The target is molybdopterin molybdotransferase from Panagrolaimus: MSEKLLMLVGIITISTSKVKDPESDVSGPTLETLFSESKVLKDVKIYRRDIINDQMQRIVAHLESFATNGCDVVITTGGTGFAPDDVTPEATRKVIQRECNGIVQALINRSLAATPMAALTRLVAGIRDHTLIINLPGSPKACKECFEVLEPILNHAVDLLKNAKTDIAQVHSEIQMEGSIEEVQ

The starting design is a 71-residue minibinder: SLAEEIEEKYEELLNAKTSYEAQDVYRELMKLLKKAAKEDPAYKAFADKVTDIMNEIDDELILRDMEEKRQ

The two are predicted to dock like this:
């Protein structure tokens, strides 16, 4: 019962330097606080907060693990610039099945209002099964700005993904009993 | 003591059963090692080694969890 009403959120900081000095990760804890203390988001629980290196296979494995373990939302911070090791968007593309281009556009629009340097960020957002995965820039300030965009839409986005999960299960049951397909919303 | 706390957390890291536990213990251990390194620089070299060990343990735990869930 509580899992159906709960938004389970995973947070991953992707930074080789912050792995070596975890206390220097301000963005991860900032996001955790923003999600946990939001008066807009309903019943948020933080699944966990990881810090990992800028390594393709490690990023992919952690994203897949969070999705498989039931996260409704996975937020990454870091690895979104132009450096050769900034591979978070590429790793995220390997994991997601469907892109959420509208979310990325909203995030970049908000960041550009703060600085023209936001044009140099490379973000991906998308869906894996029933998990929404969203890349954020590495700085704490950019994470706060992006959260302003996400906060008003995440309850509904998660509800849509949970309803699709429920609708698919119901359709499979009805096919077995009646041989019909229920319309998916 | 700080040295005793470090030893205990290091053993917890080596014995972690899940990626969640490993990540949590690692953050605490690195905090202790940073504090210890202010008085004894040998702890900085040990911290680098701990980071490598954590990465290897975490990779293995993630793969194990994913294989179990495939079955």
């Amino acid at each position: 019962m509580s899992e159906k009403l709960l938004m389970l959120v995973g947070i991953i900081t992707i930074s080789t330097s912050k792995v070596k000095d975890p206390e220097s990760d301000v963005s991860g804890p900032t996001l955790e606080t923003l999600f946990s203390e939001s008066k807009v988001l309903k019943d948020v629980k933080i699944y966990r907060r990881d810090i990992i290196n800028d390594q393709m296979q490690r990023i992919v494995a952690h994203l897949e693990s969070f999705a498989t373990n039931g996260c409704d939302v996975v937020i990454t911070t870091g690895g979104t610039g132009f450096a050769p090791d900034d591979v978070t968007p590429e790793a995220t593309r390997k994991v997601i099945q469907r892109e959420c281009n509208g979310i990325v556009q909203a995030l970049i629009n908000r960041s550009l209002a703060a600085t023209p340097m936001a044009a140099l960020t490379r973000l991906v957002a998308g869906i894996r099964d029933h998990t929404l995965i969203i890349n954020l820039p590495g700085s704490p300030k950019a994470c706060k700005e992006c959260f302003e965009v996400l906060e008003p839409i995440l309850n509904h986005a998660v509800d849509l993904l949970k309803n699709a999960k429920t609708d698919i299960a119901q359709v499979h049951s009805e096919i077995q009993m009646e041989g019909s397909i229920e319309e998916v919303q | 003591s700080l040295a005793e706390e470090i030893e205990e957390k290091y053993e917890e890291l080596l014995n972690a059963k899940t990626s969640y536990e490993a990540q949590d213990v690692y953050r605490e251990l690195m905090k202790l090692l940073k504090k210890a390194a202010k008085e004894d620089p040998a702890y900085k070299a040990f911290a680098d080694k701990v980071t490598d060990i954590m990465n290897e343990i975490d990779d293995e735990l993630i793969l194990r969890d994913m294989e179990e869930k495939r079955q």

The site has three parts: target residues V19 to E23, a strand and adjoining loop from R48 to Q55, and a helix face from R58 to N69. Binder helix 2 meets the first segment and the strand, while binder helix 3 lies mainly along the target helix. All structures and effects on binding described here are computed, not measured. Each design is made from, and compared with, the best one so far, called the parent sequence.

## Design 1: K34Y

With K34Y, predicted binding weakens sharply. Binder K34, in helix 2, forms salt bridges with target D21 and E23, and the variant cannot be placed reliably on the target. A neutral aromatic ring is probably a poor substitute for a flexible cation beside two carboxylates.

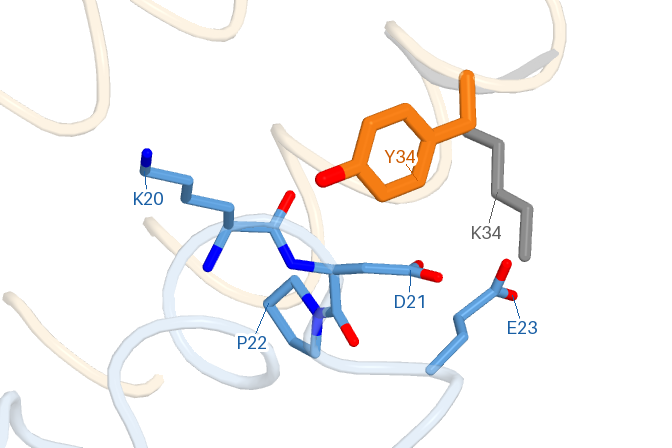
K34Y is overlaid on the parent pose near target D21 and E23, with the old side chain gray, the new one orange and target residues blue. Each close-up shows one of several predicted models, with close polar atoms joined by dashes; the text counts only contacts that most of the models share.

## Design 2: Y26P

In simulations of the complex, the Y26P variant is predicted to bind far less favorably than the parent sequence. Binder Y26 rests against target V19 and P22 and hydrogen-bonds to the V19 backbone. No dependable arrangement emerges with proline, which removes both the aromatic ring and its hydroxyl and may also distort helix 2.

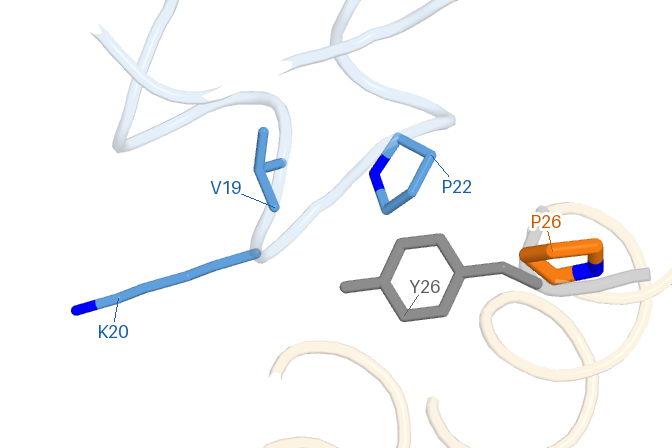
Y26P is overlaid on the parent pose beside target V19, K20 and P22.

## Design 3: M66L

Against the parent sequence, the M66L variant wins on predicted affinity. In helix 3, methionine contacts target E64, S65 and T68, whereas leucine keeps the first two and exchanges T68 for A61. The branched, less flexible side chain may fit this helix face more closely. M66L is carried forward.

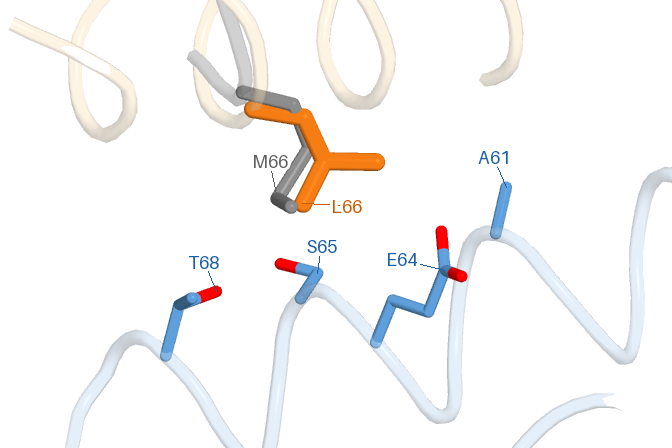
M66L is shown with target A61, E64, S65 and T68.

## Design 4: R27Y

With R27Y, predicted binding holds about steady. Binder R27 touches target P22 and hydrogen-bonds to the backbone of target R49, close to that residue's positive charge. Tyrosine keeps only the P22 contact, so relief from repulsion may offset the lost bond. The parent sequence retains R27.

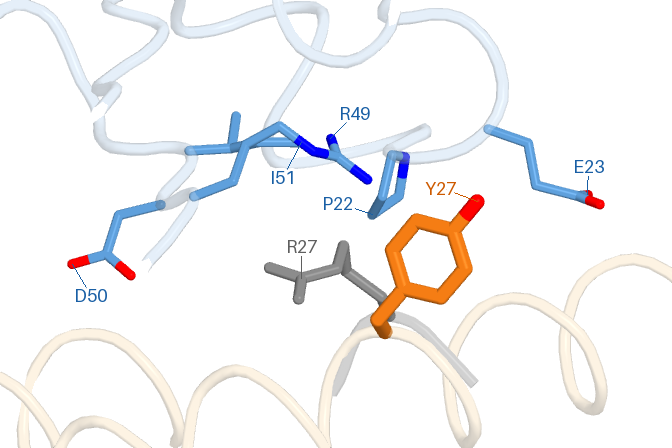
R27Y is shown with target P22 and R49.

## Design 5: I62S

In the modelled complex, the I62S variant binds much less favorably than the parent sequence. Binder I62, in helix 3, nestles against target A61, H62 and S65. The variant has no well-defined placement, plausibly because a small polar side chain cannot reproduce this close nonpolar fit.

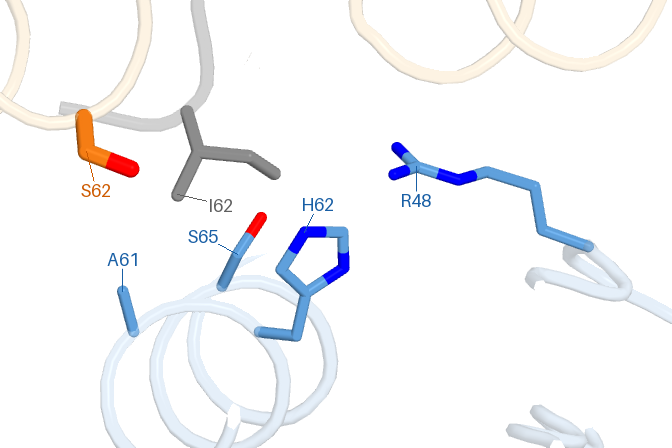
I62S is overlaid on the parent pose against target A61, H62 and S65.

## Design 6: Q23N+Y26H

Against the parent sequence, Q23N+Y26H loses on predicted affinity. Binder N23 still touches target D50 but lacks glutamine's hydrogen bond to the I51 backbone. Binder H26 stays against target V19 without the backbone bond or the P22 contact, and binder N55 loses its bond to target N53. Both new side chains may be too short, although their effects cannot be separated.

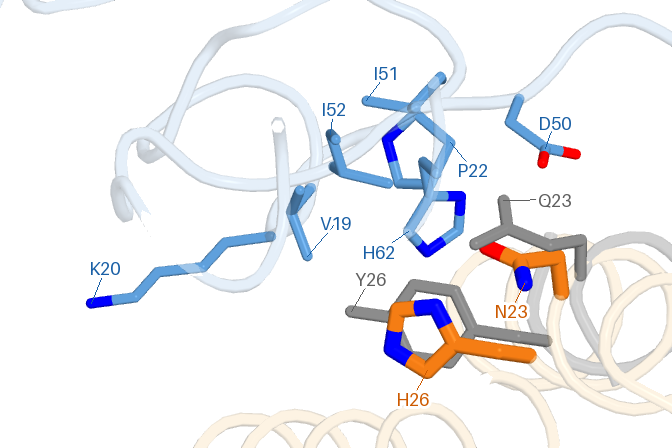
Q23N+Y26H is shown with target V19, P22, D50 and I51.

## Design 7: Q23G

With Q23G, binding is expected to weaken greatly, and the binder's position becomes uncertain. Glycine has no side chain to lie against target D50 or reach the I51 backbone as binder Q23 does. Its flexibility may also destabilize helix 2.

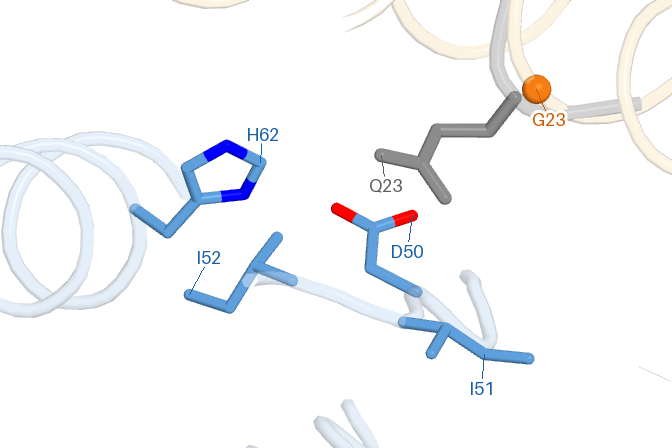
Q23G is overlaid on the parent pose near target D50 and I51.

## Design 8: I62Y

In simulations, the I62Y variant is predicted to bind far less favorably than the parent sequence. No credible arrangement replaces the fit of isoleucine against target A61, H62 and S65. Since both serine and bulky tyrosine fare poorly, this position seems to require a particular size and shape.

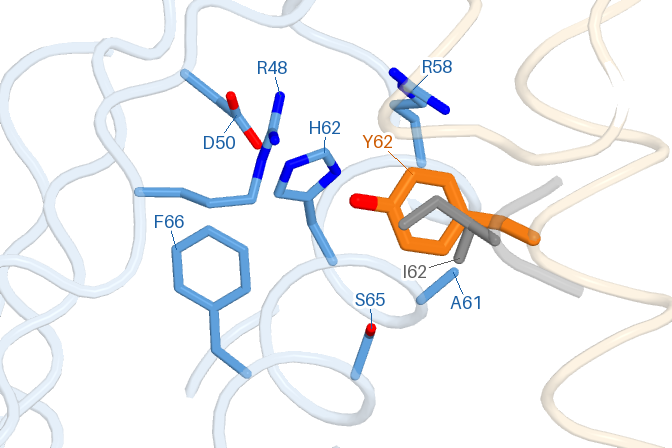
I62Y is shown among target A61, H62, S65 and F66.

## Design 9: N55W

Compared with the parent sequence, N55W loses on computed affinity. Binder N55, in helix 3, hydrogen-bonds to target N53 and touches R58. Tryptophan spreads across target V19, I52, N53 and R58 without that bond. Binder Q23 also loses its bond to the target I51 backbone, and binder R27 no longer sits near the charge of target R49. The large ring may shift the binder off the strand, outweighing the added packing.

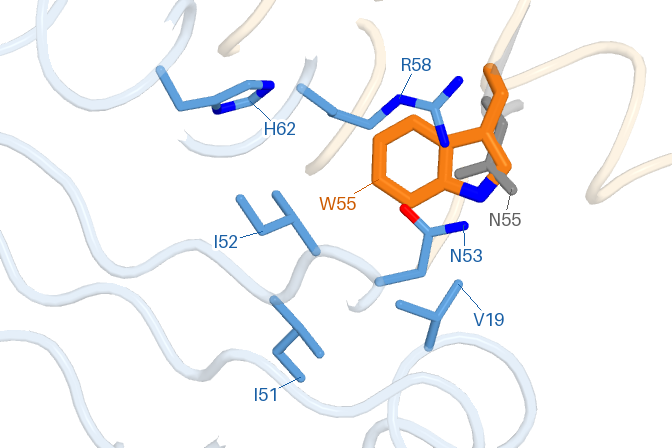
N55W is shown with target V19, I52, N53 and R58.

## Design 10: S19E+I62L

With S19E+I62L, predicted binding falls steeply, and no reliable complex emerges. In the parent sequence, S19 of helix 2 hydrogen-bonds to target R48, and I62 sits against the target helix. Glutamate could in principle pair with arginine, and leucine differs from isoleucine only in branching. The sensitivity of position 62 makes leucine a suspect, but either replacement could be responsible.

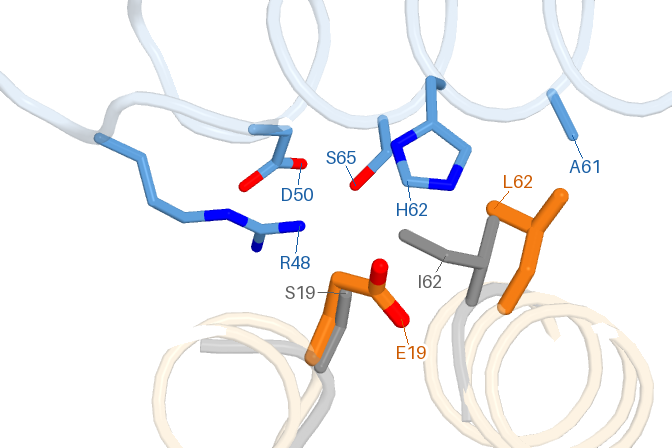
S19E+I62L is overlaid on the parent pose near target R48, A61, H62 and S65.

## Design 11: K31H

In the modelled complex, the K31H variant binds about as favorably as the parent sequence. Both side chains reach from helix 2 to target E23, and histidine adds a hydrogen bond to it. That bond may merely compensate for the loss of lysine's charge near an acidic residue. K31 is retained.

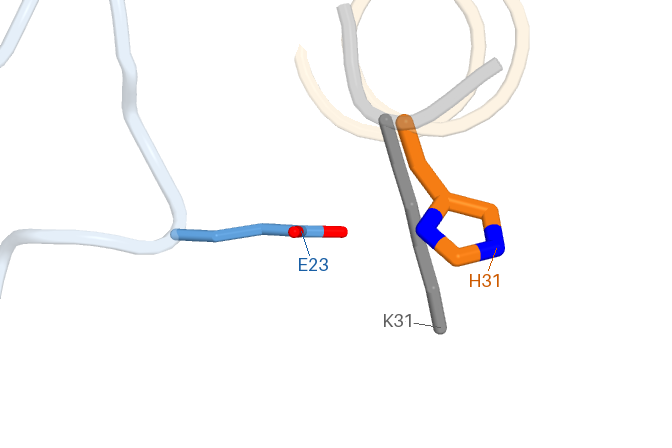
K31H is shown beside target E23.

## Design 12: M54F

Against the parent sequence, M54F wins on predicted affinity. Binder M54, in helix 3, has no persistent target contact, whereas phenylalanine reaches target V19, probably covering nonpolar surface. Nearby, binder N55 switches its hydrogen bond from target N53 to target R58, which also gains a salt bridge from binder D58. Binder R27 shifts its packing from target P22 to R49. These adjustments may contribute too, and M54F joins the parent sequence.

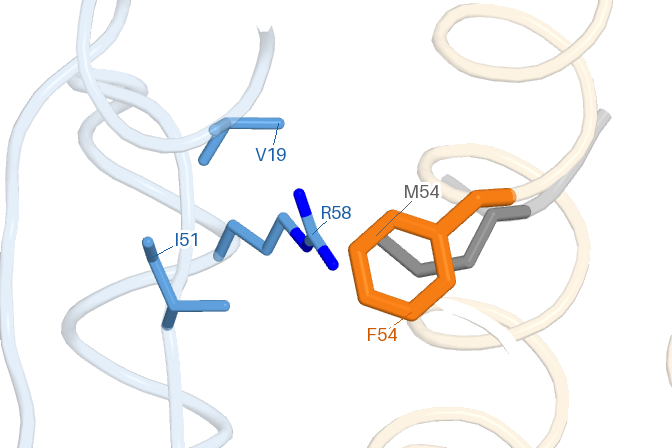
M54F is shown with target V19, I51 and R58.

## Design 13: R27W+I62V

With R27W+I62V, computed binding weakens severely, leaving the geometry of the complex unresolved. Tryptophan is unlikely to preserve the bond from binder R27 to the target R49 backbone, and valine offers less surface than isoleucine to target A61, H62 and S65. Neither replacement is tested alone, so the cause remains open.

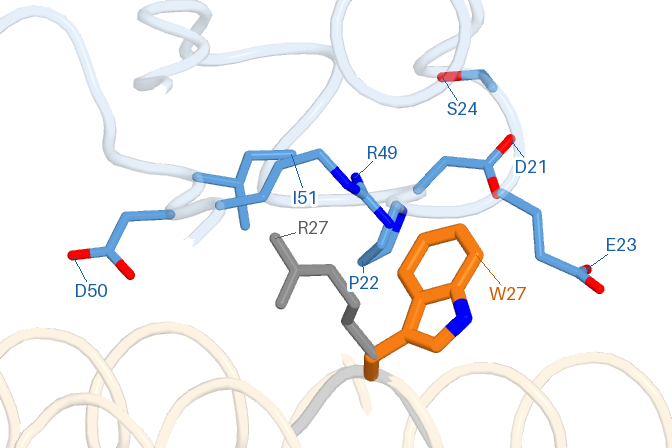
R27W is overlaid on the parent pose near target P22, E23 and R49.

## Design 14: Y20K+D59T

In simulations, the Y20K+D59T variant is predicted to bind more favorably than the parent sequence. In helix 2, binder K20 lies against target R48 as tyrosine did, which explains no gain. In helix 3, D59 by now only grazes target R58, whereas T59 hydrogen-bonds to it. Binder T51 also gains contact with target K20. The new contacts may help, but neither replacement can be credited alone. Both are carried forward.

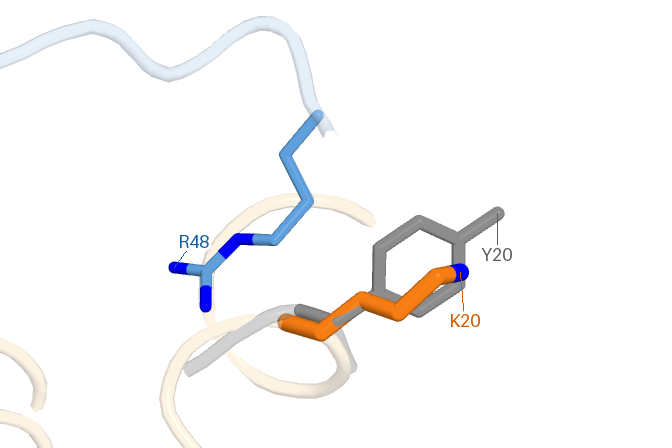
Y20K is shown beside target R48.

## Design 15: D58R+I62A

Against the parent sequence, D58R+I62A loses heavily on predicted affinity. Binder D58 lies against target R58, forms a salt bridge with it and hydrogen-bonds to target H62. The variant has no trustworthy placement. Arginine probably turns attraction into repulsion, while alanine removes most of the packing surface at binder position 62. Their separate shares are unknown.

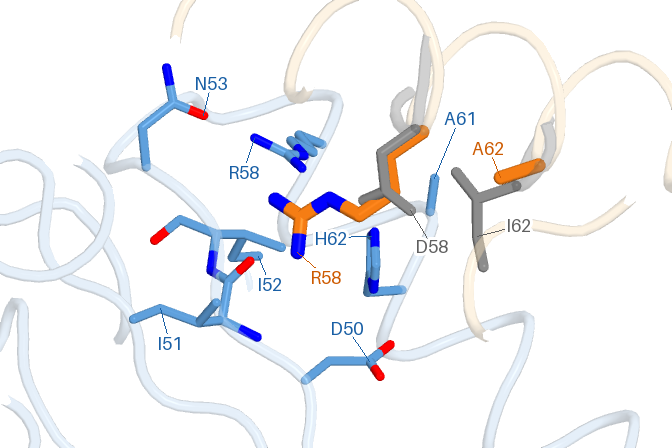
D58R+I62A is overlaid on the parent pose near target R58, A61 and H62.

## Design 16: D58S

With D58S, predicted binding weakens greatly, and the binder finds no clear position. Serine is shorter than aspartate and cannot form the salt bridge to target R58. Because binder I62 is intact here, the result suggests that the carboxylate matters independently.

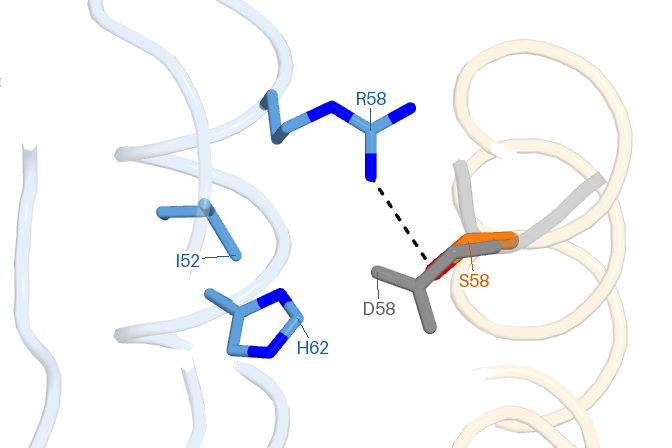
D58S is overlaid on the parent pose near target I52, R58 and H62.

## Design 17: T59Q

In the modelled complex, the T59Q variant binds about as favorably as the parent sequence. Glutamine touches target R58 without threonine's hydrogen bond. The bonds from binder D58 to target H62 and from binder D65 to target S65 also disappear. The contacts do not explain why these losses cost so little. T59 is retained.

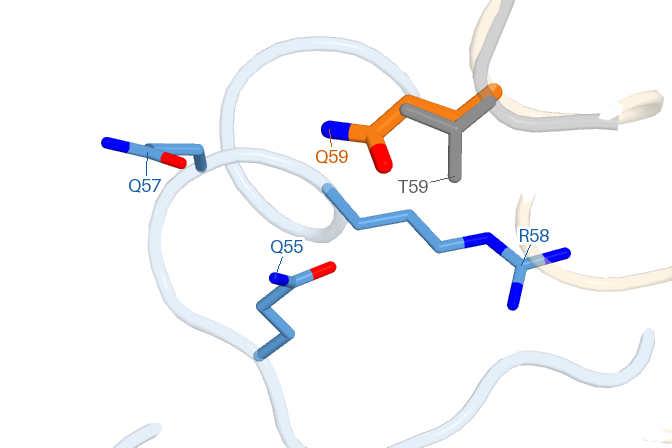
T59Q is shown with target Q55, Q57 and R58.

## What the predictions favor

The best design overall is Y20K+M54F+D59T+M66L, predicted to bind far more favorably than the starting design: SLAEEIEEKYEELLNAKTSKEAQDVYRELMKLLKKAAKEDPAYKAFADKVTDIFNEIDTELILRDLEEKRQ

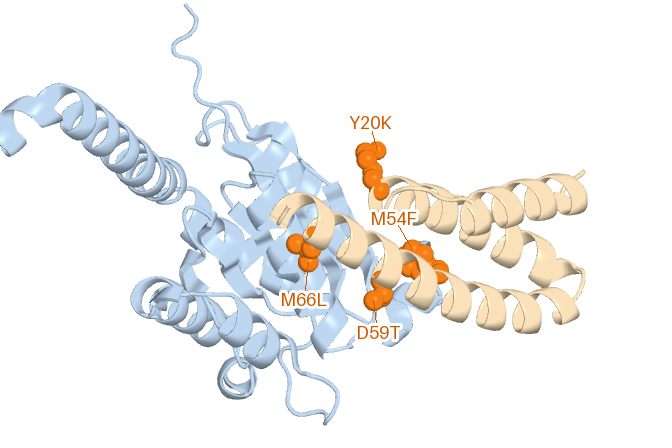
The whole final complex is shown with the target pale blue, the binder pale orange and the side chains changed from the start as orange spheres.

On binder helix 2, the predictions favor a glutamine at 23 that reaches the target I51 backbone, a tyrosine at 26 against target V19 and P22, and a positive charge at 34 beside target D21 and E23. Positions 27 and 31 are more permissive, accepting tyrosine and histidine, respectively, without clear gain.

On helix 3, they favor an aspartate at 58 facing target R58 and H62, and an isoleucine at 62 against target A61, H62 and S65. Every design that replaces I62 fares far worse, although leucine, valine and alanine appear only alongside other replacements. Around these anchors, predicted binding benefits from nonpolar side chains: phenylalanine at 54 toward target V19 and leucine at 66 toward target A61. A hydrogen-bonding threonine at 59 is favored in combination with lysine at 20.

The predictions argue against removing the charge at binder position 34 or 58, placing glycine at 23 or proline at 26, shortening both of those side chains together, changing the shape at 62, or adding bulk at 55 at the expense of hydrogen bonds.